# Designing a minibinder for a putative restriction endonuclease domain

The target is a putative restriction endonuclease domain-containing protein from Cytophagales.

Target sequence: MTAFTEQIDAEAEYLLERGKPMPSKNHSKLESRLARLLGNDYEEKYDIYVELSLELNTGRATPDLCLFTPEVSDWLEDEIRVKNAPLGVIEIVSPKQSTQELVDKLDLYFGAGVLSCWIVIPTFKMINIFHTKHDYKTFMNGELLDEKLGIRLNLEEVFK

Starting binder: MDEEELEEFEEEVKEKFVEIVRRGYSEENIRAYARRIAEIDDAEKKLEIMMFLIRLLELLRQR

Structure prediction before any mutation:
């Protein structure tokens, strides 16, 4: 086993575990902003997580944000790989991702019972809300509405 | 966007690739392409064209 082969294995393990590249400045800022905007209005309806590692029956994923039915926290007992499917997931797209990676994520999430998957495109100031792989709506201005989750957001506040 | 409009849009994006790289980009141009992408009904094709343009714009930023 050469050092080159060991380096490749480590890089593959890193990407396999996360399924995405490291976040950029804009990705990080938008992730934080979405968590705040959703928390402001929906923290009573949803527990909102950032970077939560999931082990779904369809595979492993770490969405940028995800939404669950609220639970009382037990701060003495923790989980690293959550097996329950969230109600919604939010993915902020990186230029380094491929089309096939995004399609595979849609299959992974919807196959596990996720209701909504948001594909957020910072470059275009655009959010695509998928309710199935083939049923989606695109938002670029004004008020975003996810009818399955009952969430409304102002896109100008998201991308300011 | 119907299939004929989509094929024309794909060819436009491919033909203008060199020109887009040479001229750089502006928010107005990016938003214009985004509006056309929003009209694509086929989810996989939409993602394909989106990711192509996002990578093109990343190349411009790195120059």
């Amino acid at each position: 086993m050469t050092a080159f082969t060991e380096q490749i294995d480590a890089e593959a393990e890193y990407l396999l575990e996360r399924g995405k590249p490291m976040p950029s400045k804009n990705h990080s800022k938008l992730e934080s902003r979405l968590a705040r905007l959703l928390g402001n209005d929906y923290e009573e309806k949803y527990d909102i997580y950032v970077e939560l590692s999931l082990e779904l029956n369809t595979g492993r994923a770490t969405p940028d944000l995800c939404l669950f039915t609220p639970e009382v926290s037990d701060w003495l007992e923790d989980e690293i790989r959550v097996k329950n499917a969230p109600l919604g997931v939010i993915e902020i797209v990186s230029p380094k991702q491929s089309t096939q990676e995004l399609v595979d994520k849609l299959d992974l999430y919807f196959g596990a019972g996720v209701l909504s998957c948001w594909i957020v495109i910072p470059t275009f100031k655009m959010i695509n809300i998928f309710h199935t792989k083939h049923d989606y709506k695109t938002f670029m201005n004004g008020e975003l509405l996810d009818e399955k989750l009952g969430i409304r957001l102002n896109l100008e506040e998201v991308f300011k | 966007m119907d299939e004929e409009e989509l094929e024309e849009f794909e060819e436009e994006v491919k033909e203008k690739f060199v020109e887009i790289v040479r001229r750089g980009y502006s928010e107005e141009n990016i938003r214009a392409y985004a509006r056309r992408i929003a009209e694509i009904d086929d989810a996989e094709k939409k993602l394909e064209i989106m990711m192509f343009l996002i990578r093109l714009l990343e190349l411009l930023r790195q120059r």

Every structure and effect on binding below is computed, not measured.

## Binder helices 2 and 3

Does E27Y + M51H weaken the starting binder, our first incumbent?

Result: Yes, predicted binding is far weaker. In the incumbent, E27 (helix 2) forms a salt bridge with target K125, and M51 (helix 3) rests against target V93, Q97 and L102. The variant removes the charge and makes a greasy contact more polar. It cannot be placed reliably, so neither mutation can be singled out.

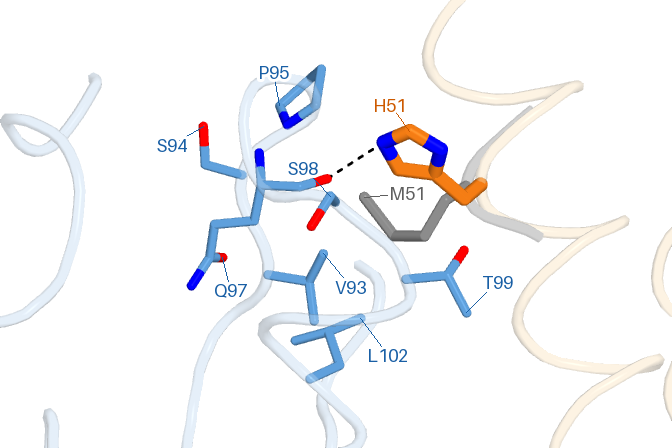
M51H near target V93, Q97 and L102, with the old side chain gray, the new one orange and target residues blue. Throughout, dashed lines are the polar contacts of just the one model drawn; the text goes by what most predictions agree on, which may be fewer bonds.

Is R31L + I54L deleterious to binding?

Result: No, it is predicted to be highly advantageous, and both mutations enter the incumbent. On helix 2, R31 hydrogen-bonded to target N141 and the backbone of F124, K125 and M140; L31 instead lies against F124 and K125. On helix 3, L54 keeps isoleucine's contacts with target P95, I121 and F124 and adds T123. Nonpolar packing around F124 may be worth more than exposed hydrogen bonds, though the mutations share the credit.

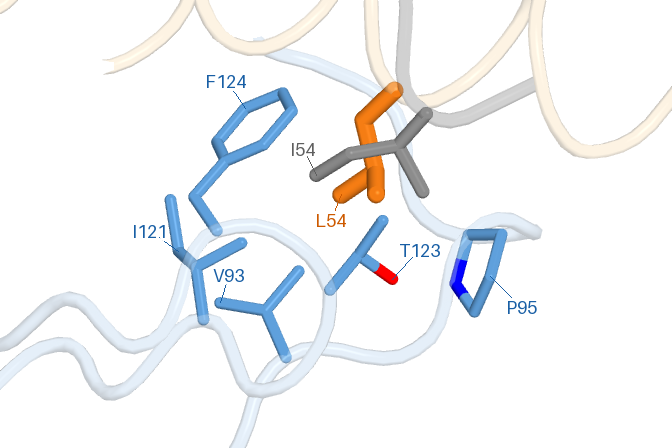
I54L among target P95, I121, T123 and F124.

E27Q + E48D: good idea or bad idea?

Result: Bad idea; predicted affinity drops. Neutral Q27 loses the salt bridge and only grazes target K125. On helix 3, D48 hydrogen-bonds to target T99, which E48 hardly reached, but the new bond brings no net benefit.

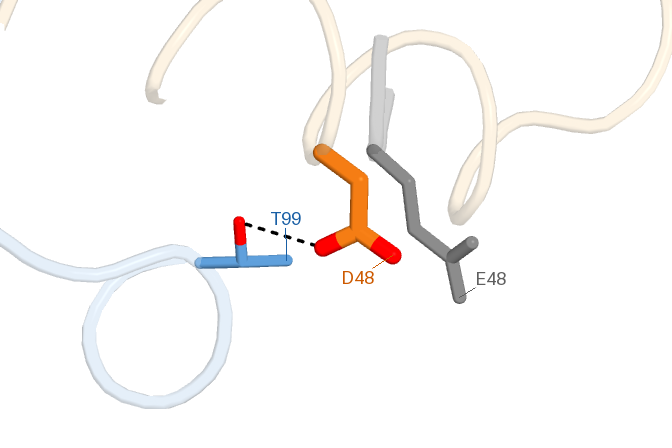
E48D beside target T99.

Would R35F + L54Q make a weaker binder?

Result: Yes, much weaker in the prediction, with no dependable binding geometry. R35 on helix 2 lay against target M140, and L54 nestled among P95, I121, T123 and F124. Burying a polar amide in that patch is plausibly costly, but R35F may contribute too.

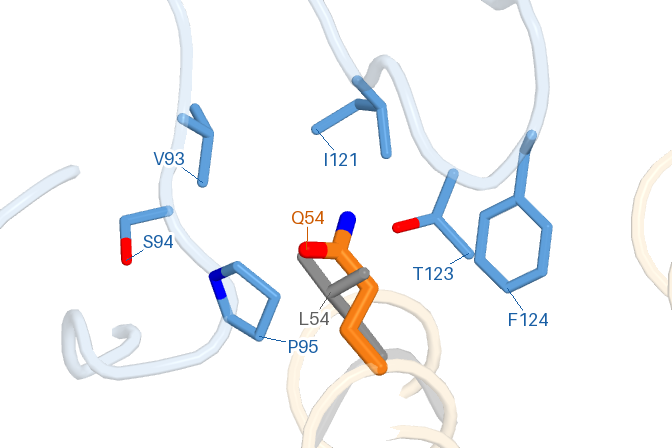
L54Q near target P95, I121, T123 and F124.

Is A43D + M51Y harmful?

Result: Yes, it is predicted to be very harmful, and the complex becomes uncertain. A43 on helix 3 touched target Y136 and hydrogen-bonded to it through the backbone, while M51 met V93, Q97, T99 and L102. A charge beside an aromatic ring, or a rigid ring replacing flexible methionine, could each disturb the fit.

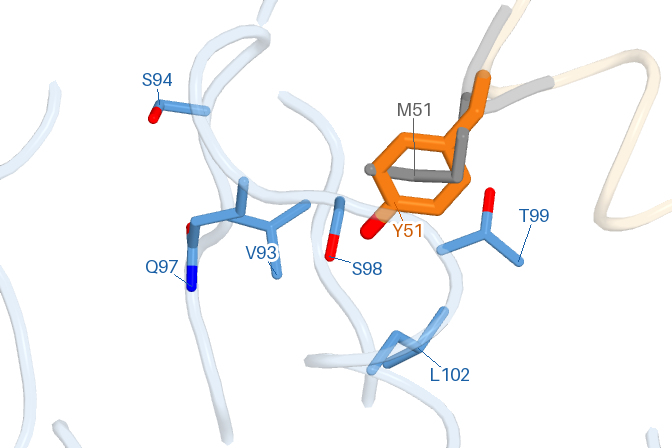
M51Y near target V93, Q97, T99 and L102.

## The middle of helix 3 and its target partners

Is K46N a good move or a bad one?

Result: A bad one; predicted binding falls sharply, leaving no trustworthy placement. K46 on helix 3 lays its long chain against target Y136 and hydrogen-bonds to T138. Shorter asparagine probably cannot do both jobs in this background.

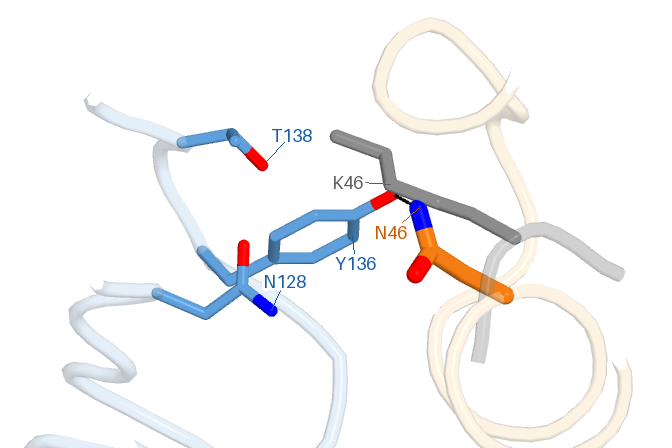
K46N near target N128, Y136 and T138.

Does E27D + L47M loosen the complex?

Result: Yes, the modelled binding is weaker. D27 keeps the charge but has no lasting target contact, suggesting that it is too short to reach K125. On helix 3, M47 retains leucine's contact with target T99 and extends to V103 and F130, yet the pair still loses.

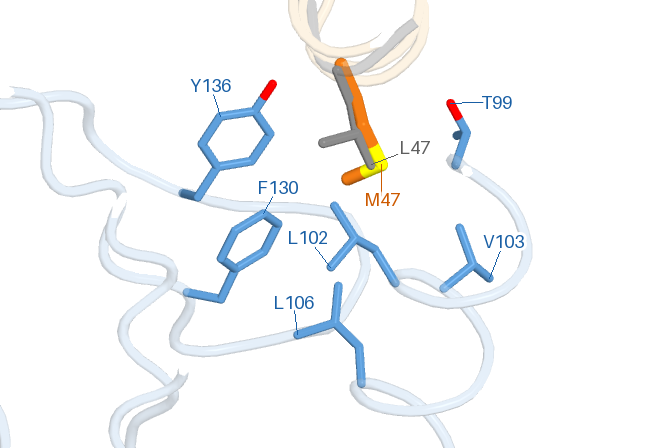
L47M near target T99, V103 and F130.

Is E48D alone deleterious?

Result: Yes, it is predicted to be. D48 again hydrogen-bonds to target T99, but binder L47 loses that residue and A38 loses target T138, while the binder's I40–D41 loop gains backbone bonds to target Y136. These shifts give no clear cause, though they show that E48D can set this incumbent back without E27Q.

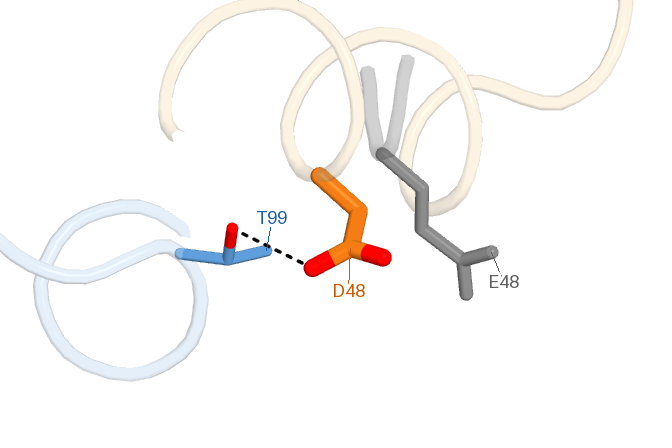
E48D beside target T99.

K46N + M50I: help or hindrance?

Result: Neither; predicted binding holds steady, and the incumbent stays. N46 touches target Y136 and hydrogen-bonds to N128 instead of T138. One turn along helix 3, I50 keeps target I121 and F124 but gives up methionine's contacts with M126 and N128. Since K46N alone was so costly, the shorter residue at 50 appears to compensate.

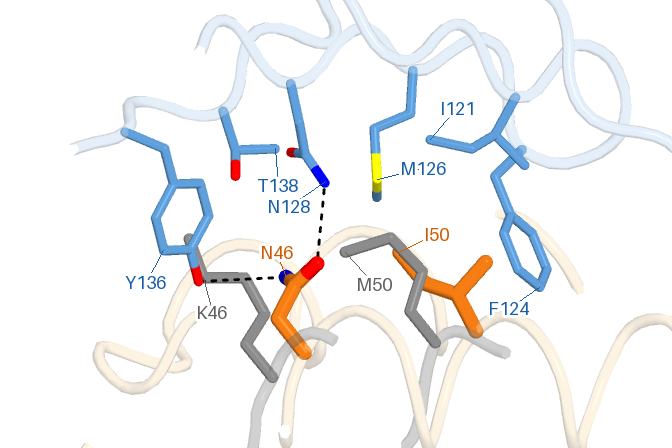
M50I + K46N near target I121, F124, N128 and Y136.

Does M50T weaken binding?

Result: No, it strengthens predicted binding and joins the incumbent. Like isoleucine, threonine keeps target I121 and F124 and releases M126 and N128. Binder I37 now reaches target F124, and the I40–D41 backbone bonds to Y136, although some other contacts disappear. A compact, branched side chain may let the helices settle better. Those same gains accompanied the loss from E48D, however, so they are not a full explanation.

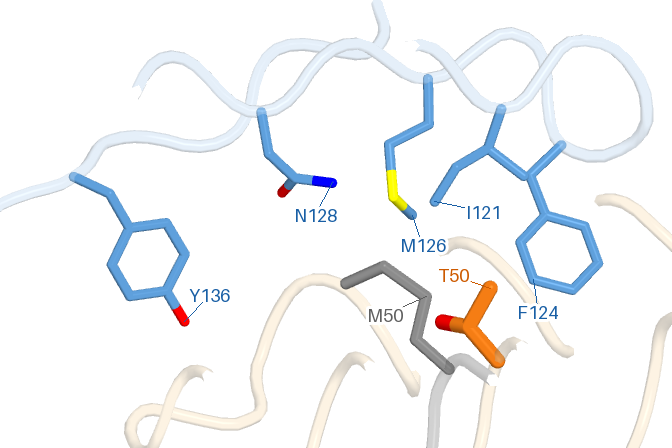
M50T near target I121, F124, M126 and N128.

## The F124 and Y136 patches and the helix behind

Is A34R detrimental?

Result: Yes, severely so in the prediction. A34 on helix 2 sits against target F124 and M140. Arginine keeps both and adds hydrogen bonds to the backbone of F124 and K125, but binder L31 loses target K125 and R35 loses M140. The large side chain seems to displace its neighbours.

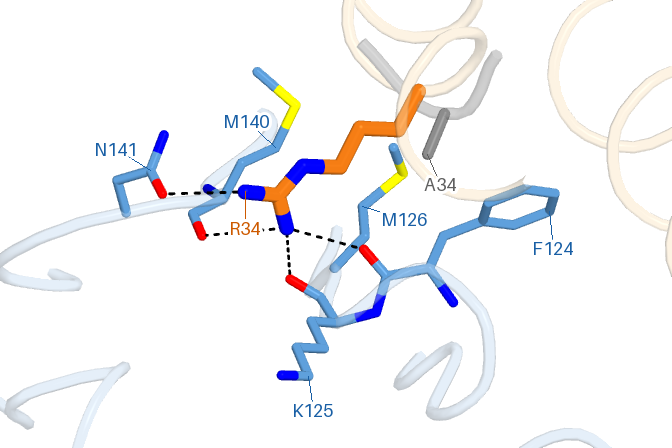
A34R near target F124, K125 and M140.

A34Y + R55M: good idea or bad idea?

Result: Bad idea; expected affinity plunges, and no reliable complex emerges. R55 on helix 3 only brushed target P95, whereas tyrosine brings a large ring to alanine's spot against F124 and M140. Crowding at 34 is the likelier cause, though it is not isolated here.

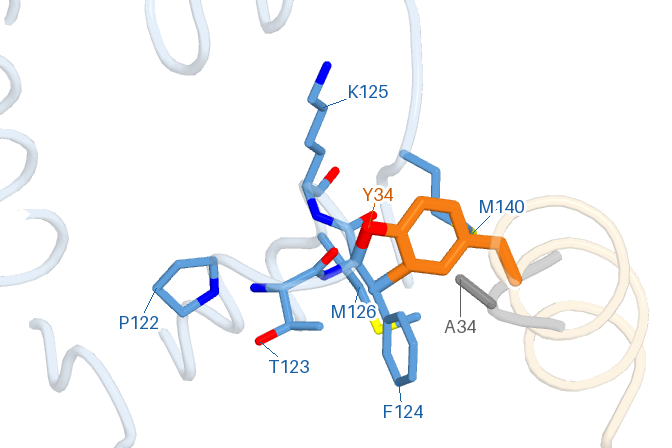
A34Y near target F124, K125, M126 and M140.

Would F17L leave the binder weaker?

Result: Yes, predicted binding is weaker. Neither residue at this helix 1 position makes a lasting target contact, so the interface offers no explanation. The phenylalanine may support the binder's own fold.

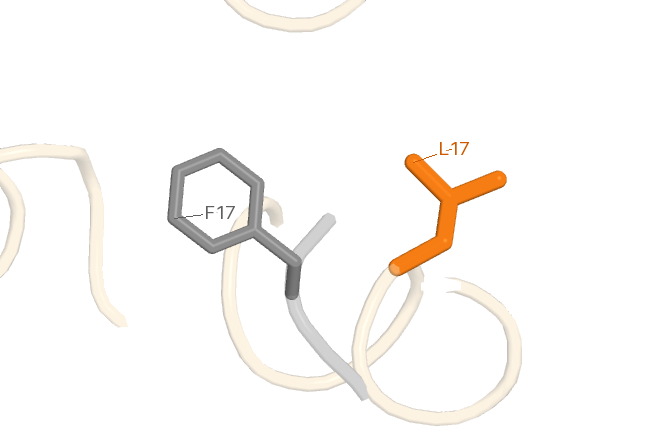
F17L, with the old binder overlaid on the new pose and no target residue near enough to draw.

Is L31K + A43L deleterious?

Result: Yes, the predicted loss is large. K31 abandons leucine's packing against target F124 and K125 and merely skims M140 and N141. L43 touches target F130 and Y136, as alanine did. Losing the nonpolar contact at 31 is a plausible cause, but extra bulk at 43 may also matter.

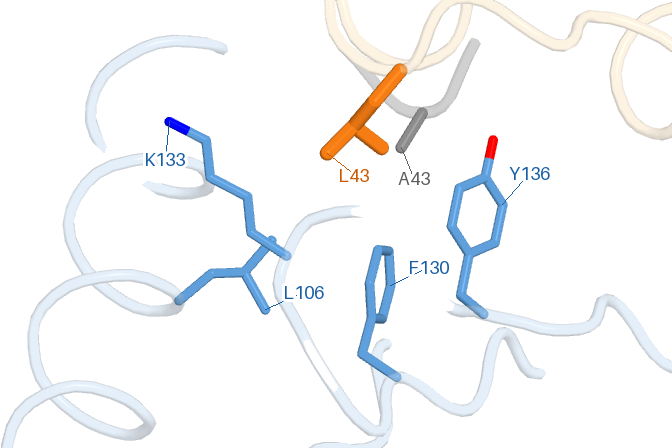
A43L near target F130 and Y136.

Is A43P + L53I a good or a bad exchange?

Result: A good one; predicted affinity rises, and both mutations pass into the incumbent. P43 still meets target F130 and Y136, and I53 on helix 3 still meets F124, so the contacts do not explain the gain. Proline near the start of helix 3 may stiffen it favorably, but neither mutation is tested alone.

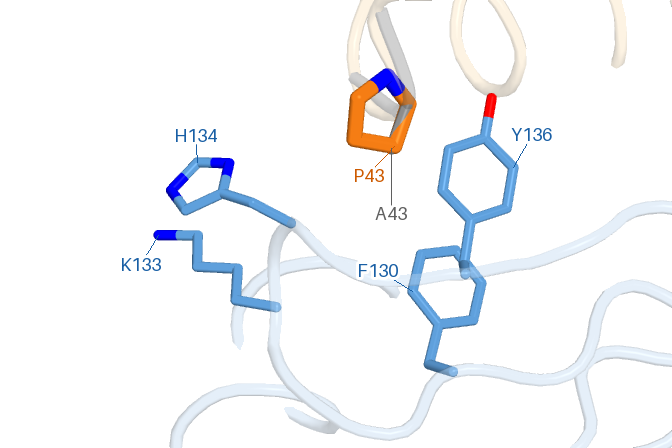
A43P near target F130 and Y136.

Does A34I + L54V make a weaker binder?

Result: Yes, far weaker as modelled. I34 still touches target F124 and M140, but the shorter V54 loses I121 and T123. Binder I30 and L31 also leave target F124, and E27 loses its salt bridge. Bulk at 34 may lift helix 2 while valine underfills its site.

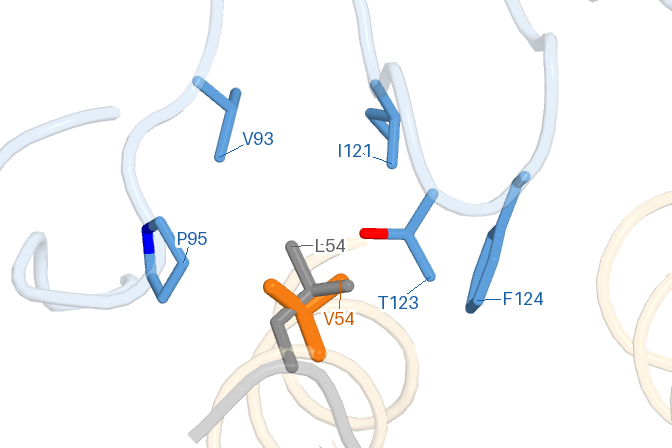
L54V near target P95, I121, T123 and F124.

Does A34G harm binding?

Result: No, it is predicted to be neutral, and the incumbent keeps alanine. Glycine makes only faint contact with target F124, M126 and M140. Binder I37 gains target M126, while L54 loses F124. Position 34 apparently tolerates less volume much better than more.

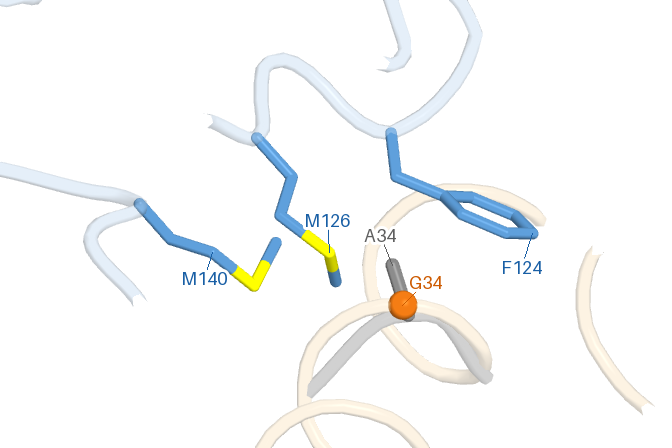
A34G near target F124, M126 and M140.

## The edges at target T99 and K125

S26T + E48D: for better or worse?

Result: Neither; computed binding is about the same, and the incumbent stands. Binder loop position 26 stays off the target with either residue. D48 hydrogen-bonds to target T99 through side chain and backbone, and binder L47 gains contact with T99, without any overall advantage.

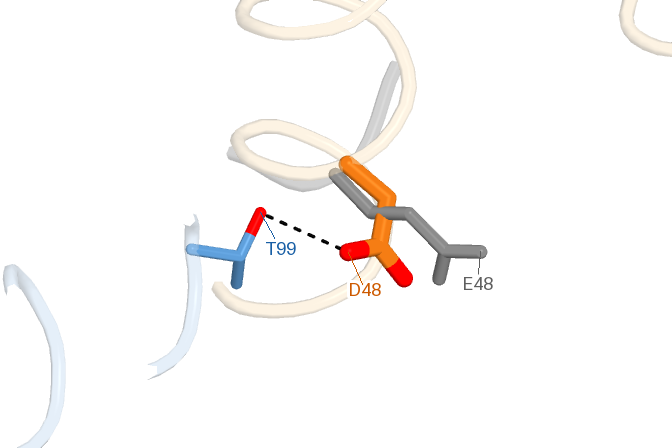
E48D beside target T99.

Does E27Q + E48D weaken the present incumbent?

Result: No, predicted binding is equivalent, and the pair is not adopted. Q27 again gives up the salt bridge to target K125, while D48 and the L47 backbone hydrogen-bond to T99. This pair hurt before M50T and A43P + L53I were in place, so its cost seems to depend on the background.

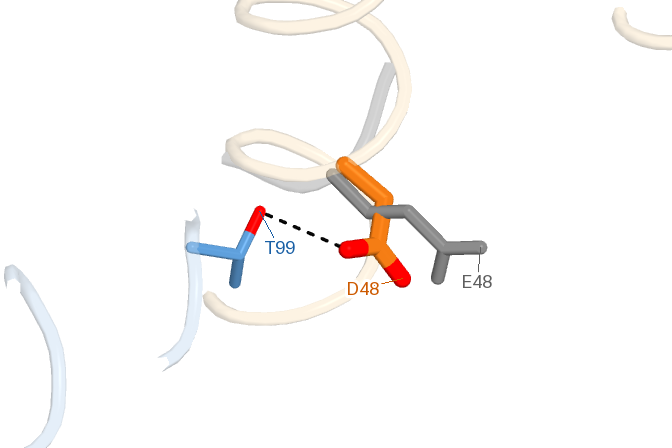
E48D next to target T99.

## What the target wants

The best design carries R31L + A43P + M50T + L53I + I54L. It has a confidently modelled interface and is predicted to bind far better than the start.

Final binder: MDEEELEEFEEEVKEKFVEIVRRGYSEENILAYARRIAEIDDPEKKLEITMFILRLLELLRQR

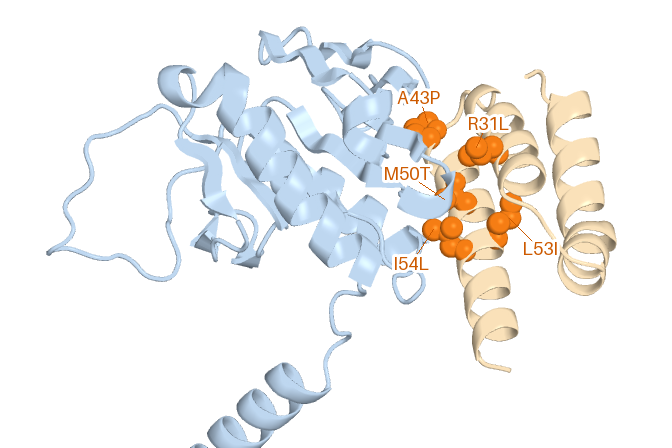
The final complex, with the target pale blue, the binder pale orange and side chains that differ from the start as orange spheres.

The predictions favor a close, largely nonpolar fit around target F124, made by binder I30, L31, A34, I37, T50, I53 and L54. Leucine is favored at 31 and at 54, where it also reaches target P95, I121 and T123, although both were only changed in pairs. Position 50 does best with compact threonine, and 34 needs to stay as small as alanine or glycine.

At target Y136, the predictions favor alanine or proline at binder 43, backbone hydrogen bonds from I40 and D41, and lysine at 46, which also reaches target T138. Flexible M51 covers target P95, Q97 and L102. Glutamate at binder 27 pairs with target K125, though this salt bridge is not always essential.

The predictions argue against bulk at binder 34 and against replacing F17 with leucine. More tentatively, they disfavor rings at 51, aspartate or leucine at 43, lysine at 31, and polar or shorter residues at 54. Extra hydrogen bonds are not enough in themselves: neither R34 nor D48 improves predicted binding.